The target was an SH3 domain-containing protein from Oscillatoriales, a group of cyanobacteria, and its sequence may represent just one domain.

Target sequence: MPQPKIYPHIIPAILAAYTILSSAALANQPPPPDAKGRFYNIDWPTWRVVDRDPRGLNCRRGPGINHSIVTRLRLMTLLTPVTPRRLEVDKDGDPWMEVRLSNGGSCFISANTWYVMPSWEEQGRR

The binder was a 120-residue nanobody, numbered here sequentially along its chain.

Starting sequence: QVQLVETGGGLVQAGGSLRLSCAASGNIFSIYVMGWFRQAPGKQRELVAAIYTEDDKYYADSVKGRFTISRDNTKGSVYLQMNSLKPEDTAVYYCAALALTRRGYLREYWGRGTQVTVSS

Computed backbone of the complex, before any changes:
């Protein structure tokens, strides 16, 4: 199978089934975070706010804590990334994703398991 | 499939108390957060209280000091103790859960709701 040379040596054989550690996506699996919980791949259609801060998750005008807050997103809020999906990395190397707001605007959230997790909505179930 | 089942709703006079219970009717893998939403007629559904796996808790401002969320890890049940009830607490109360699947994403589960009516 012609695939990038780097794929098998990055993640050991714990998922040895099929070239399983490869970046080749299984259809129903979200991109995994890294060891610090950071999502550098956001190719997943829906996400949920899991931030424990009772004031909500800050959603900002740009990628990074130095950008002003547009709004705060409450626990369990369903998030849809903008289309096409935009992942930005701030000056500290941390990933941020741009999400849609219900009012038609958008803002950036830190793409980290502390704040968001991929979710599955059975949208075609209607 | 898996469903959350709420019990304990009913009619109560203002100032009274109710205890809601929520249990899963199937296998839910790792529960990440579980909680209660409510929706009054003509209003948007709002988050009332939630409890995380590590026992951290969230309460909406409108219920702080009056409602207490808890869980029984042996039964996998979540409870909402509602004290000092007001007519404004009248709503359908829904149990909800976010569970982490073995595939690494969250699934959302909802109960069908239980009516709470607080008469003045």
């Amino acid at each position: 199978m012609p695939q990038p040379k780097i794929y098998p040596h990055i993640i050991p054989a714990i998922l040895a089934a099929y070239t399983i550690l490869s970046s080749a996506a299984l259809a129903n699996q979200p991109p995994p975070p890294d060891a610090k919980g950071r999502f550098y791949n956001i190719d997943w259609p829906t996400w949920r706010v899991v931030d424990r801060d009772p004031r909500g998750l800050n959603c900002r005008r740009g990628p990074g804590i130095n950008h002003s807050i547009v709004t705060r997103l409450r626990l369990m809020t369903l998030l849809t990334p903008v289309t096409p999906r935009r992942l930005e990395v701030d000056k500290d190397g941390d990933p941020w994703m741009e999400v849609r707001l219900s009012n038609g605007g958008s803002c950036f959230i830190s793409a980290n398991t502390w704040y968001v997790m991929p979710s599955w909505e059975e949208q075609g179930r209607r | 499939q898996v469903q959350l089942v709420e019990t304990g709703g009913g009619l109560v006079q203002a100032g009274g108390s109710l205890r809601l219970s929520c249990a899963a009717s199937g296998n839910i893998f790792s529960i990440y957060v579980m909680g209660w939403f409510r929706q009054a007629p003509g209003k948007q559904r709002e988050l009332v209280a939630a409890i995380y796996t590590e026992d951290d808790k969230y309460y909406a401002d409108s219920v702080k000091g009056r409602f207490t969320i808890s869980r029984d890890n042996t039964k996998g049940s979540v409870y909402l103790q509602m004290n000092s009830l007001k007519p404004e607490d009248t709503a359908v109360y829904y149990c909800a859960a976010l569970a982490l699947t073995r595939r690494g994403y969250l699934r959302e589960y909802w109960g069908r709701g239980t009516q709470v009516t607080v008469s003045s």

The site combined target strands carrying R48, M76 and M117 through E121 with loops carrying P30, R52 and L75. The nanobody's CDR3 lay along the strands, while its CDR2 met R52 and L75. Every structure and every gain, loss or tie described here was computed, not measured.

The first variant, Y58F/G104F, altered binder Y58, which rested on target P54, and G104, which only grazed target P30, M117 and P118. It was predicted to stabilize the complex and became the current lead. The pose shifted: F58 stayed on P54, while F104 reached target I14, A17 and Y18. Added hydrophobic burial may have helped, though the swaps were not separated.

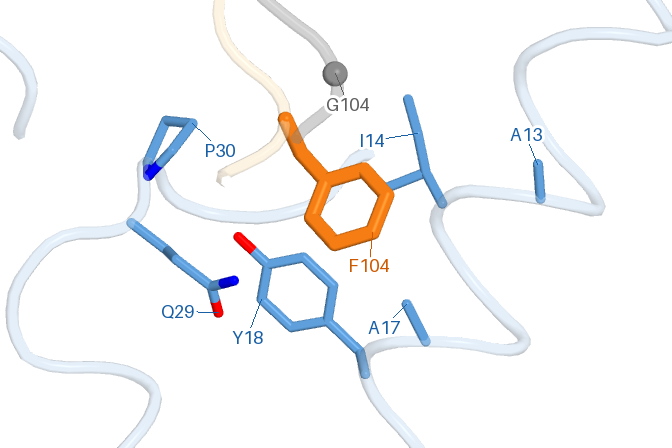
G104F near target I14, A17 and Y18, with the old side chain gray, the new one orange and target residues blue. Each close-up shows one of several predicted models, with close polar atoms joined by dashes; the description keeps to bonds found in a majority of the models.

F58K/E108S replaced the binder's ring on target P54 and a glutamate salt-bridged to target R48. Predicted affinity decreased sharply, and no reliable pose emerged. Losing the charge pair was a plausible cause, as was putting lysine on a nonpolar contact.

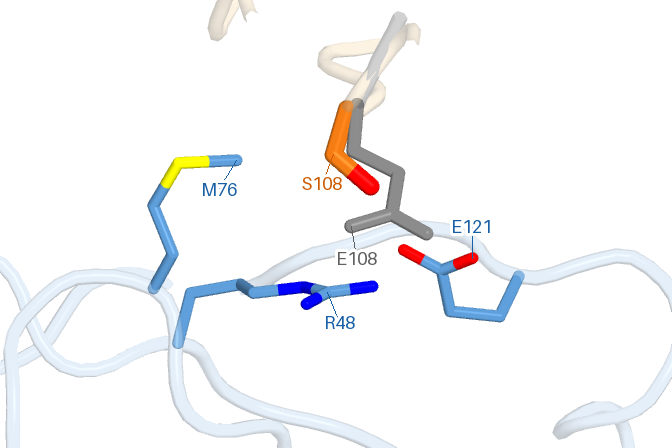
E108S, overlaid on the earlier pose, with target R48, M76 and E121.

In L98F/L106M, binder L98 had touched target R48 and M76, while L106 lay against target M117 and S119 and made backbone hydrogen bonds with P118 and W120. This was a better predicted binder and took over as lead. In a shifted pose, F98 sat on M76, and M106 contacted R48, M76 and M117 with those backbone pairings intact. Binder F104 now met target P33, and R107 regained a salt bridge to target E122. Either swap may have improved the nonpolar fit around the methionines.

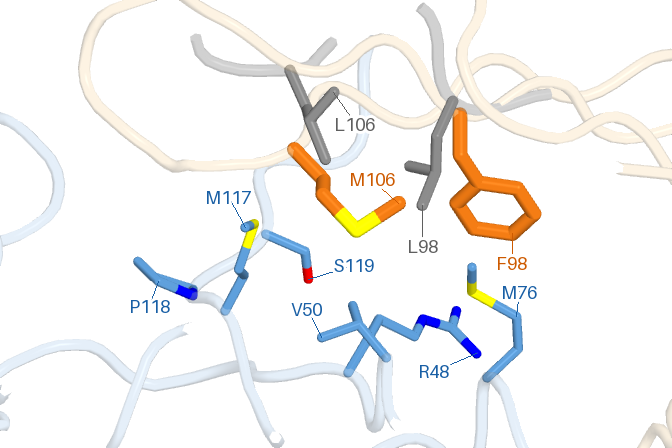
L98F/L106M, with the old binder overlaid on the new pose, beside target R48, M76 and M117.

F98Y/E108K added a hydroxyl to the ring on target M76 and reversed the charge of binder E108, which paired with target R48 and hydrogen-bonded to S119, W120 and E122. The pair was predicted to destabilize the complex severely, leaving no trustworthy pose. Lysine may have repelled R48, although the hydroxyl could also have been costly.

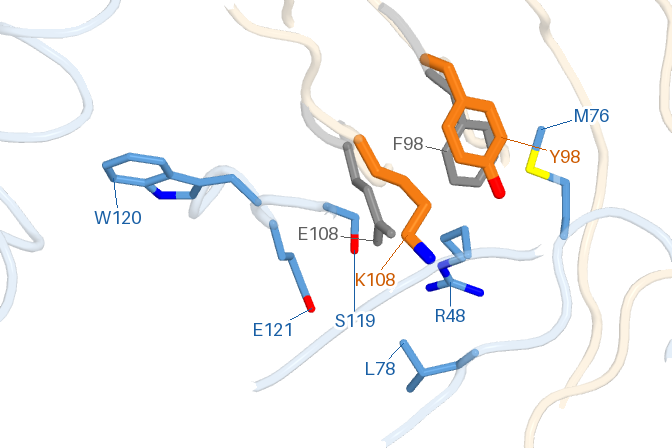
F98Y/E108K, overlaid on the earlier pose, with target R48, M76 and E121.

Y105N exchanged a binder tyrosine nestled against target P30, P118 and W120. It was a far poorer predicted binder and could not be placed with confidence. Prolines and tryptophan offer good surfaces for an aromatic ring, which a small polar amide probably could not cover.

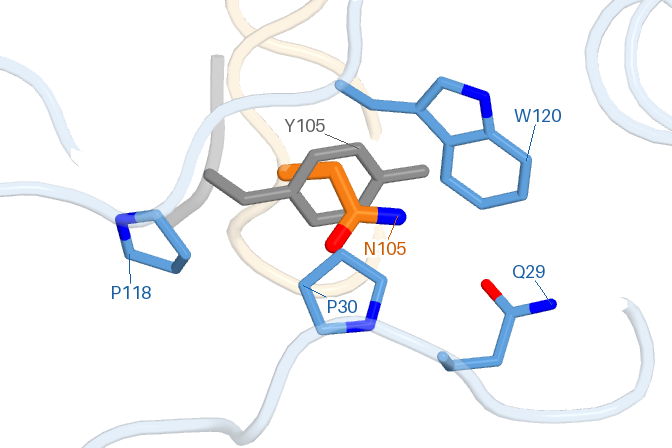
Y105N, overlaid on the earlier pose, with target P30, P118 and W120.

V33W/M106Y enlarged binder V33, which just brushed target M76, and M106, which contacted target R48, M76 and M117. Predicted affinity fell steeply, with no dependable pose. Either ring might have crowded the surface around M76.

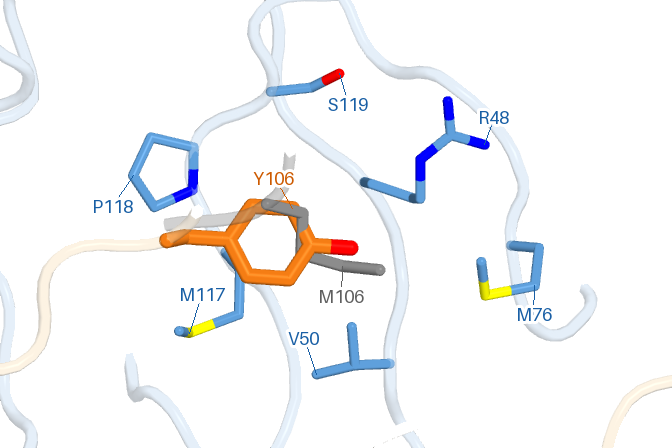
M106Y beside target R48, M76 and M117.

R103A trimmed a binder arginine that only skimmed target Q29, P30, P32 and P33. Predicted affinity was essentially unchanged, and the lead was kept. Alanine made a glancing contact with P33, and the long side chain had apparently contributed little.

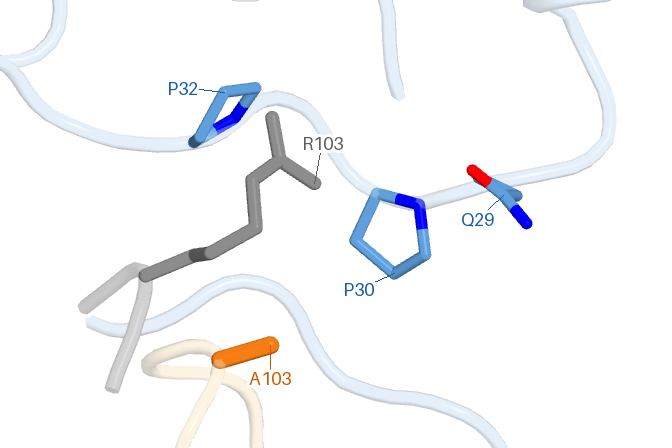
R103A near target Q29, P30 and P32.

E54D shortened a binder glutamate that had no steady partner in the current lead. The swap was predicted to stabilize the complex and was carried forward. D54 formed a salt bridge with target R52, perhaps because the shorter, less flexible side chain held its carboxylate in a better place.

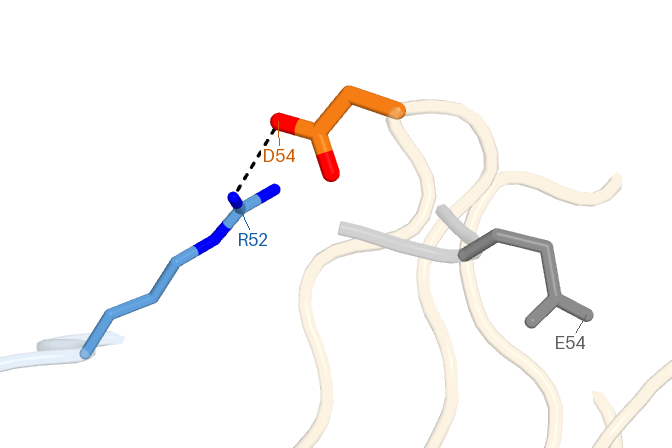
E54D and target R52, with the old binder overlaid on the new pose.

F58Y restored the hydroxyl to a binder ring that now rested on target L75. The result was a comparable predicted binder, so F58 stayed. Tyrosine made the same contact, suggesting that the hydroxyl mattered little and that G104F had supplied the earlier gain.

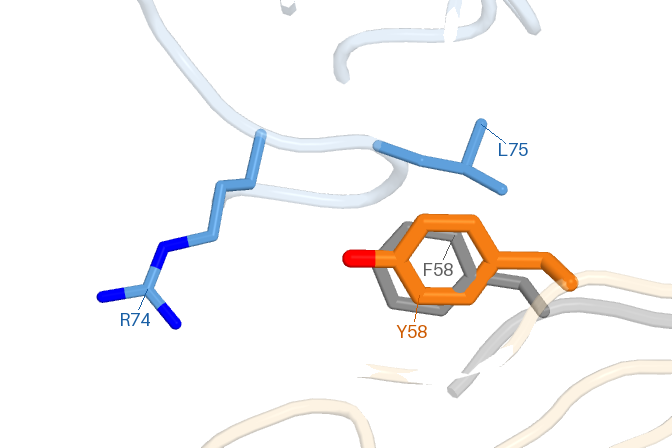
F58Y beside target R74 and L75.

Y52H/F98Y changed binder Y52, which lay against target R52 and L75, and F98, on target M76. Predicted affinity dropped greatly, and the pose was unresolved. Both variants containing Y98 had fared badly, hinting that a hydroxyl suited this nonpolar spot poorly, but neither tested it alone.

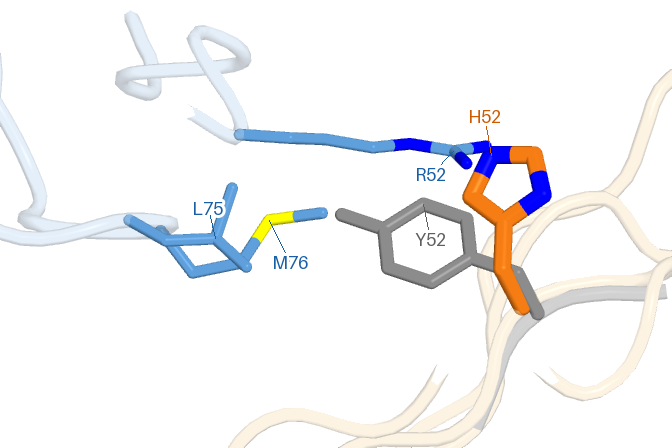
Y52H, overlaid on the earlier pose, with target R52, L75 and M76.

Y52P removed the same binder tyrosine from target R52 and L75. Predicted affinity held about level, and the swap was not adopted. Proline kept both contacts in a shifted pose, so a compact nonpolar residue could apparently stand in for the aromatic ring.

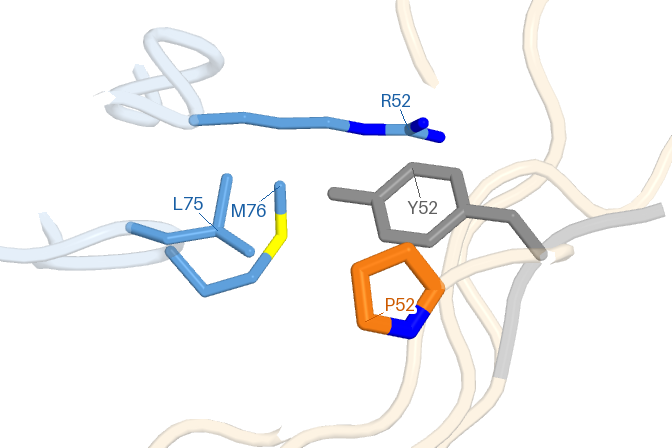
Y52P beside target R52, L75 and M76.

F58M/M106W replaced the binder's ring on target L75 and the methionine lying among target R48, V50, M76, M117 and S119. This was a much poorer predicted binder, without a credible pose. Like the variant containing Y106, it suggested limited room at position 106, though F58M could have contributed.

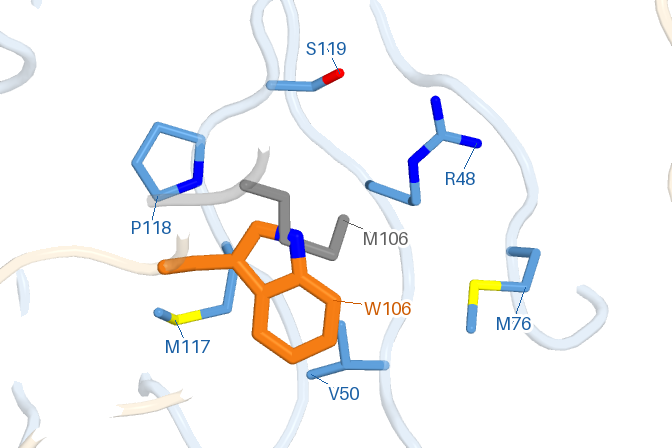
M106W among target R48, V50, M76 and M117.

F98R/E108S altered the binder's contact with target M76 along with its salt bridge to R48 and side-chain contacts with S119 and W120. It was predicted to destabilize the complex greatly, and no pose could be trusted. Adding a positive charge near R48 while removing that residue's acidic partner was probably unfavorable.

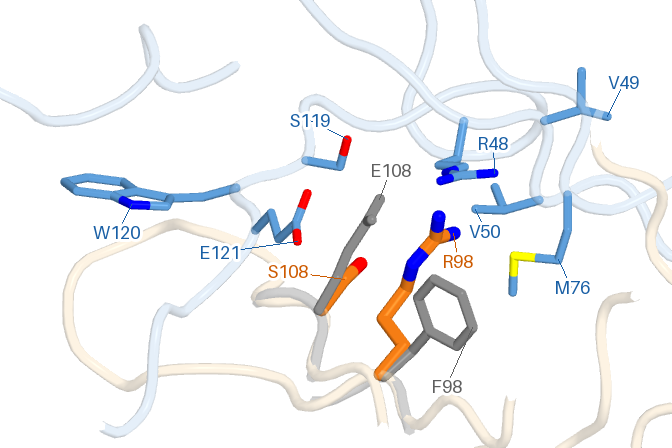
F98R/E108S, overlaid on the earlier pose, with target R48, M76 and S119.

Y32I/E108I swapped binder Y32, only loosely touching target V50 and M76, and E108, the partner of target R48 and S119. Predicted affinity decreased drastically, and the placement was uncertain. With Y32 so lightly engaged, the missing carboxylate seemed the likelier cause.

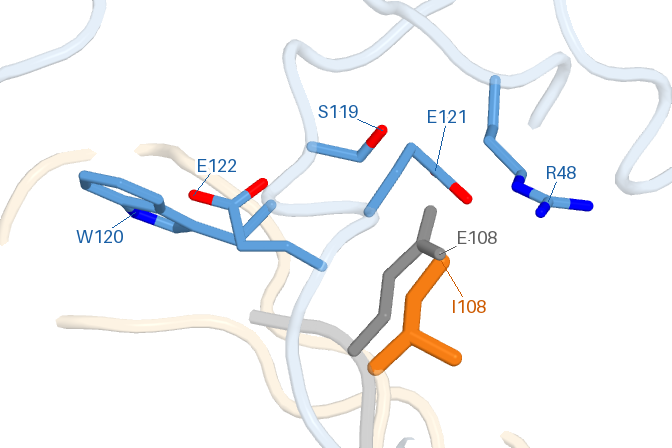
E108I beside target R48, S119 and W120.

F58V/R103S shrank the binder's ring on target L75 and an arginine now hydrogen-bonded to target Q29. The variant was a poorer predicted binder. V58 still touched L75, and S103 hydrogen-bonded to target T19 instead. Since alanine had been tolerated at 103, thinner coverage of L75 was the more plausible explanation.

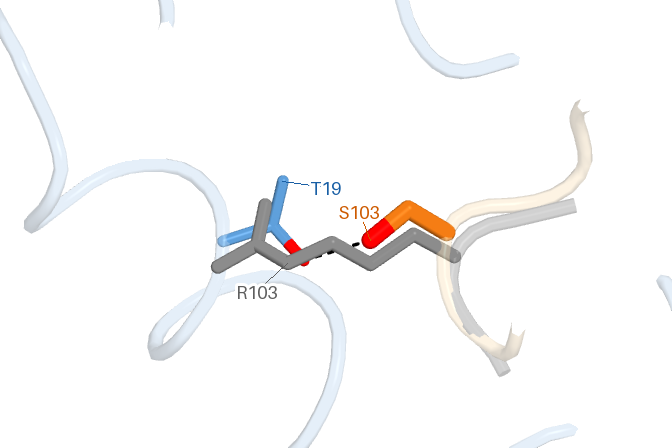
R103S and target T19, with the old binder overlaid on the new pose.

Y52F/M106L removed the hydroxyl from the binder's ring on target R52 and L75, and put leucine back in place of the methionine among target R48, V50, M76, M117 and S119. Predicted affinity increased, making this the current lead. F52 kept its contacts, L106 touched R48, M117 and S119 with its backbone bonds preserved, and binder F98 reached R48. The contacts changed too little to show which swap helped.

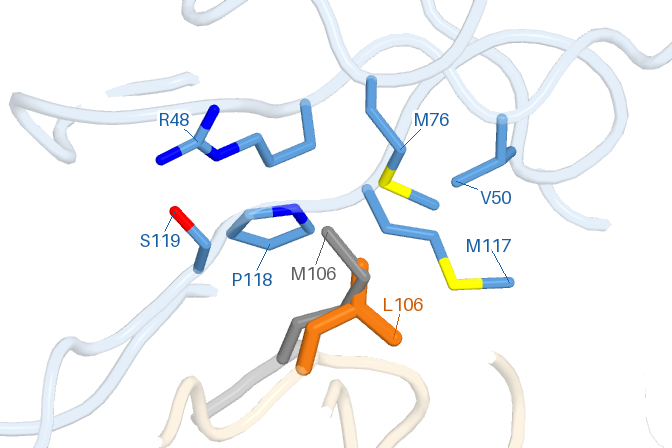
M106L beside target R48, M117 and S119.

L106D put a charge on the binder residue that lay against target R48, M117 and S119 and paired with the backbone of P118 and W120. It was predicted to destabilize the complex markedly. The pose moved, the backbone bonds disappeared, and aspartate merely grazed W120. Even with R48 nearby, burying a carboxylate probably cost too much.

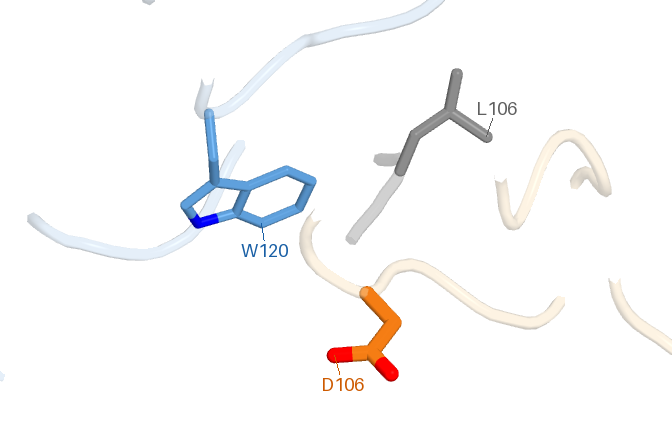
L106D and target W120, with the old binder overlaid on the new pose.

F98Q/E108M replaced the binder's ring on target R48 and M76 and the glutamate bonded to target R48, S119, W120 and E122. It proved a far poorer predicted binder. Q98 still touched M76, and M108 contacted R48, M76 and E121, but the salt bridge and hydrogen bonds were gone. Nonpolar contact apparently could not replace them, though the lost ring may also have mattered.

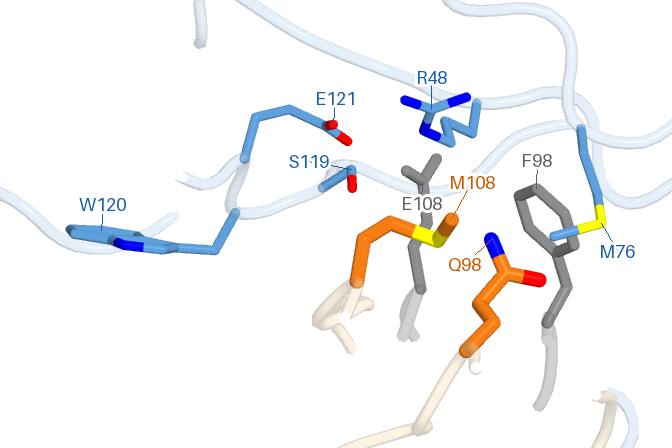
F98Q/E108M with target R48, M76, S119 and E121.

The best design overall was therefore the lead produced by Y52F/M106L. It differed from the start by Y52F/E54D/Y58F/L98F/G104F and was a far better predicted binder, with a confidently modelled interface.

Final sequence: QVQLVETGGGLVQAGGSLRLSCAASGNIFSIYVMGWFRQAPGKQRELVAAIFTDDDKFYADSVKGRFTISRDNTKGSVYLQMNSLKPEDTAVYYCAAFALTRRFYLREYWGRGTQVTVSS

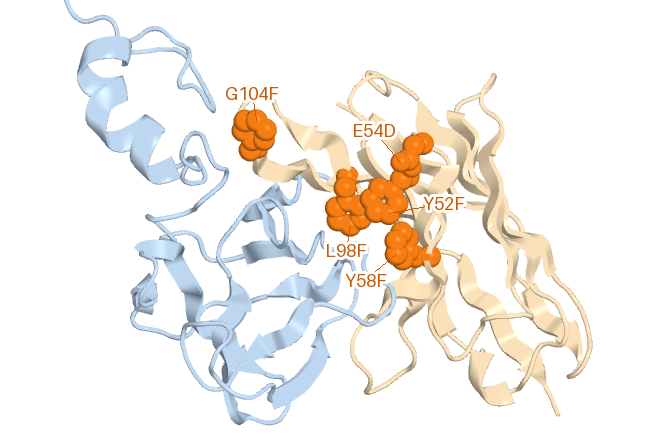
The final complex, with the target pale blue, the binder pale orange and side chains that differ from the start as orange spheres.

For this target, the predictions favored a CDR3 paired backbone to backbone with target P118, W120 and E122. The clearest needs were a ring at binder 105, against target P30, P118 and W120, and an aliphatic residue, leucine or methionine, at 106 beside target M117. They also favored glutamate at 108 facing target R48, and phenylalanines at 98 on target M76 and at 104 near target P33, although these positions were only ever changed alongside others.

In CDR2, the predictions favored aspartate at 54, joining binder D56 against target R52, a ring at 58 on target L75, and phenylalanine at 52, where tyrosine and proline were also tolerated. Position 103 appeared permissive. They argued against a small polar residue at 105 and an acid at 106 and, less directly, against bulky rings at 106, polar groups at 98 and any loss of the carboxylate at 108.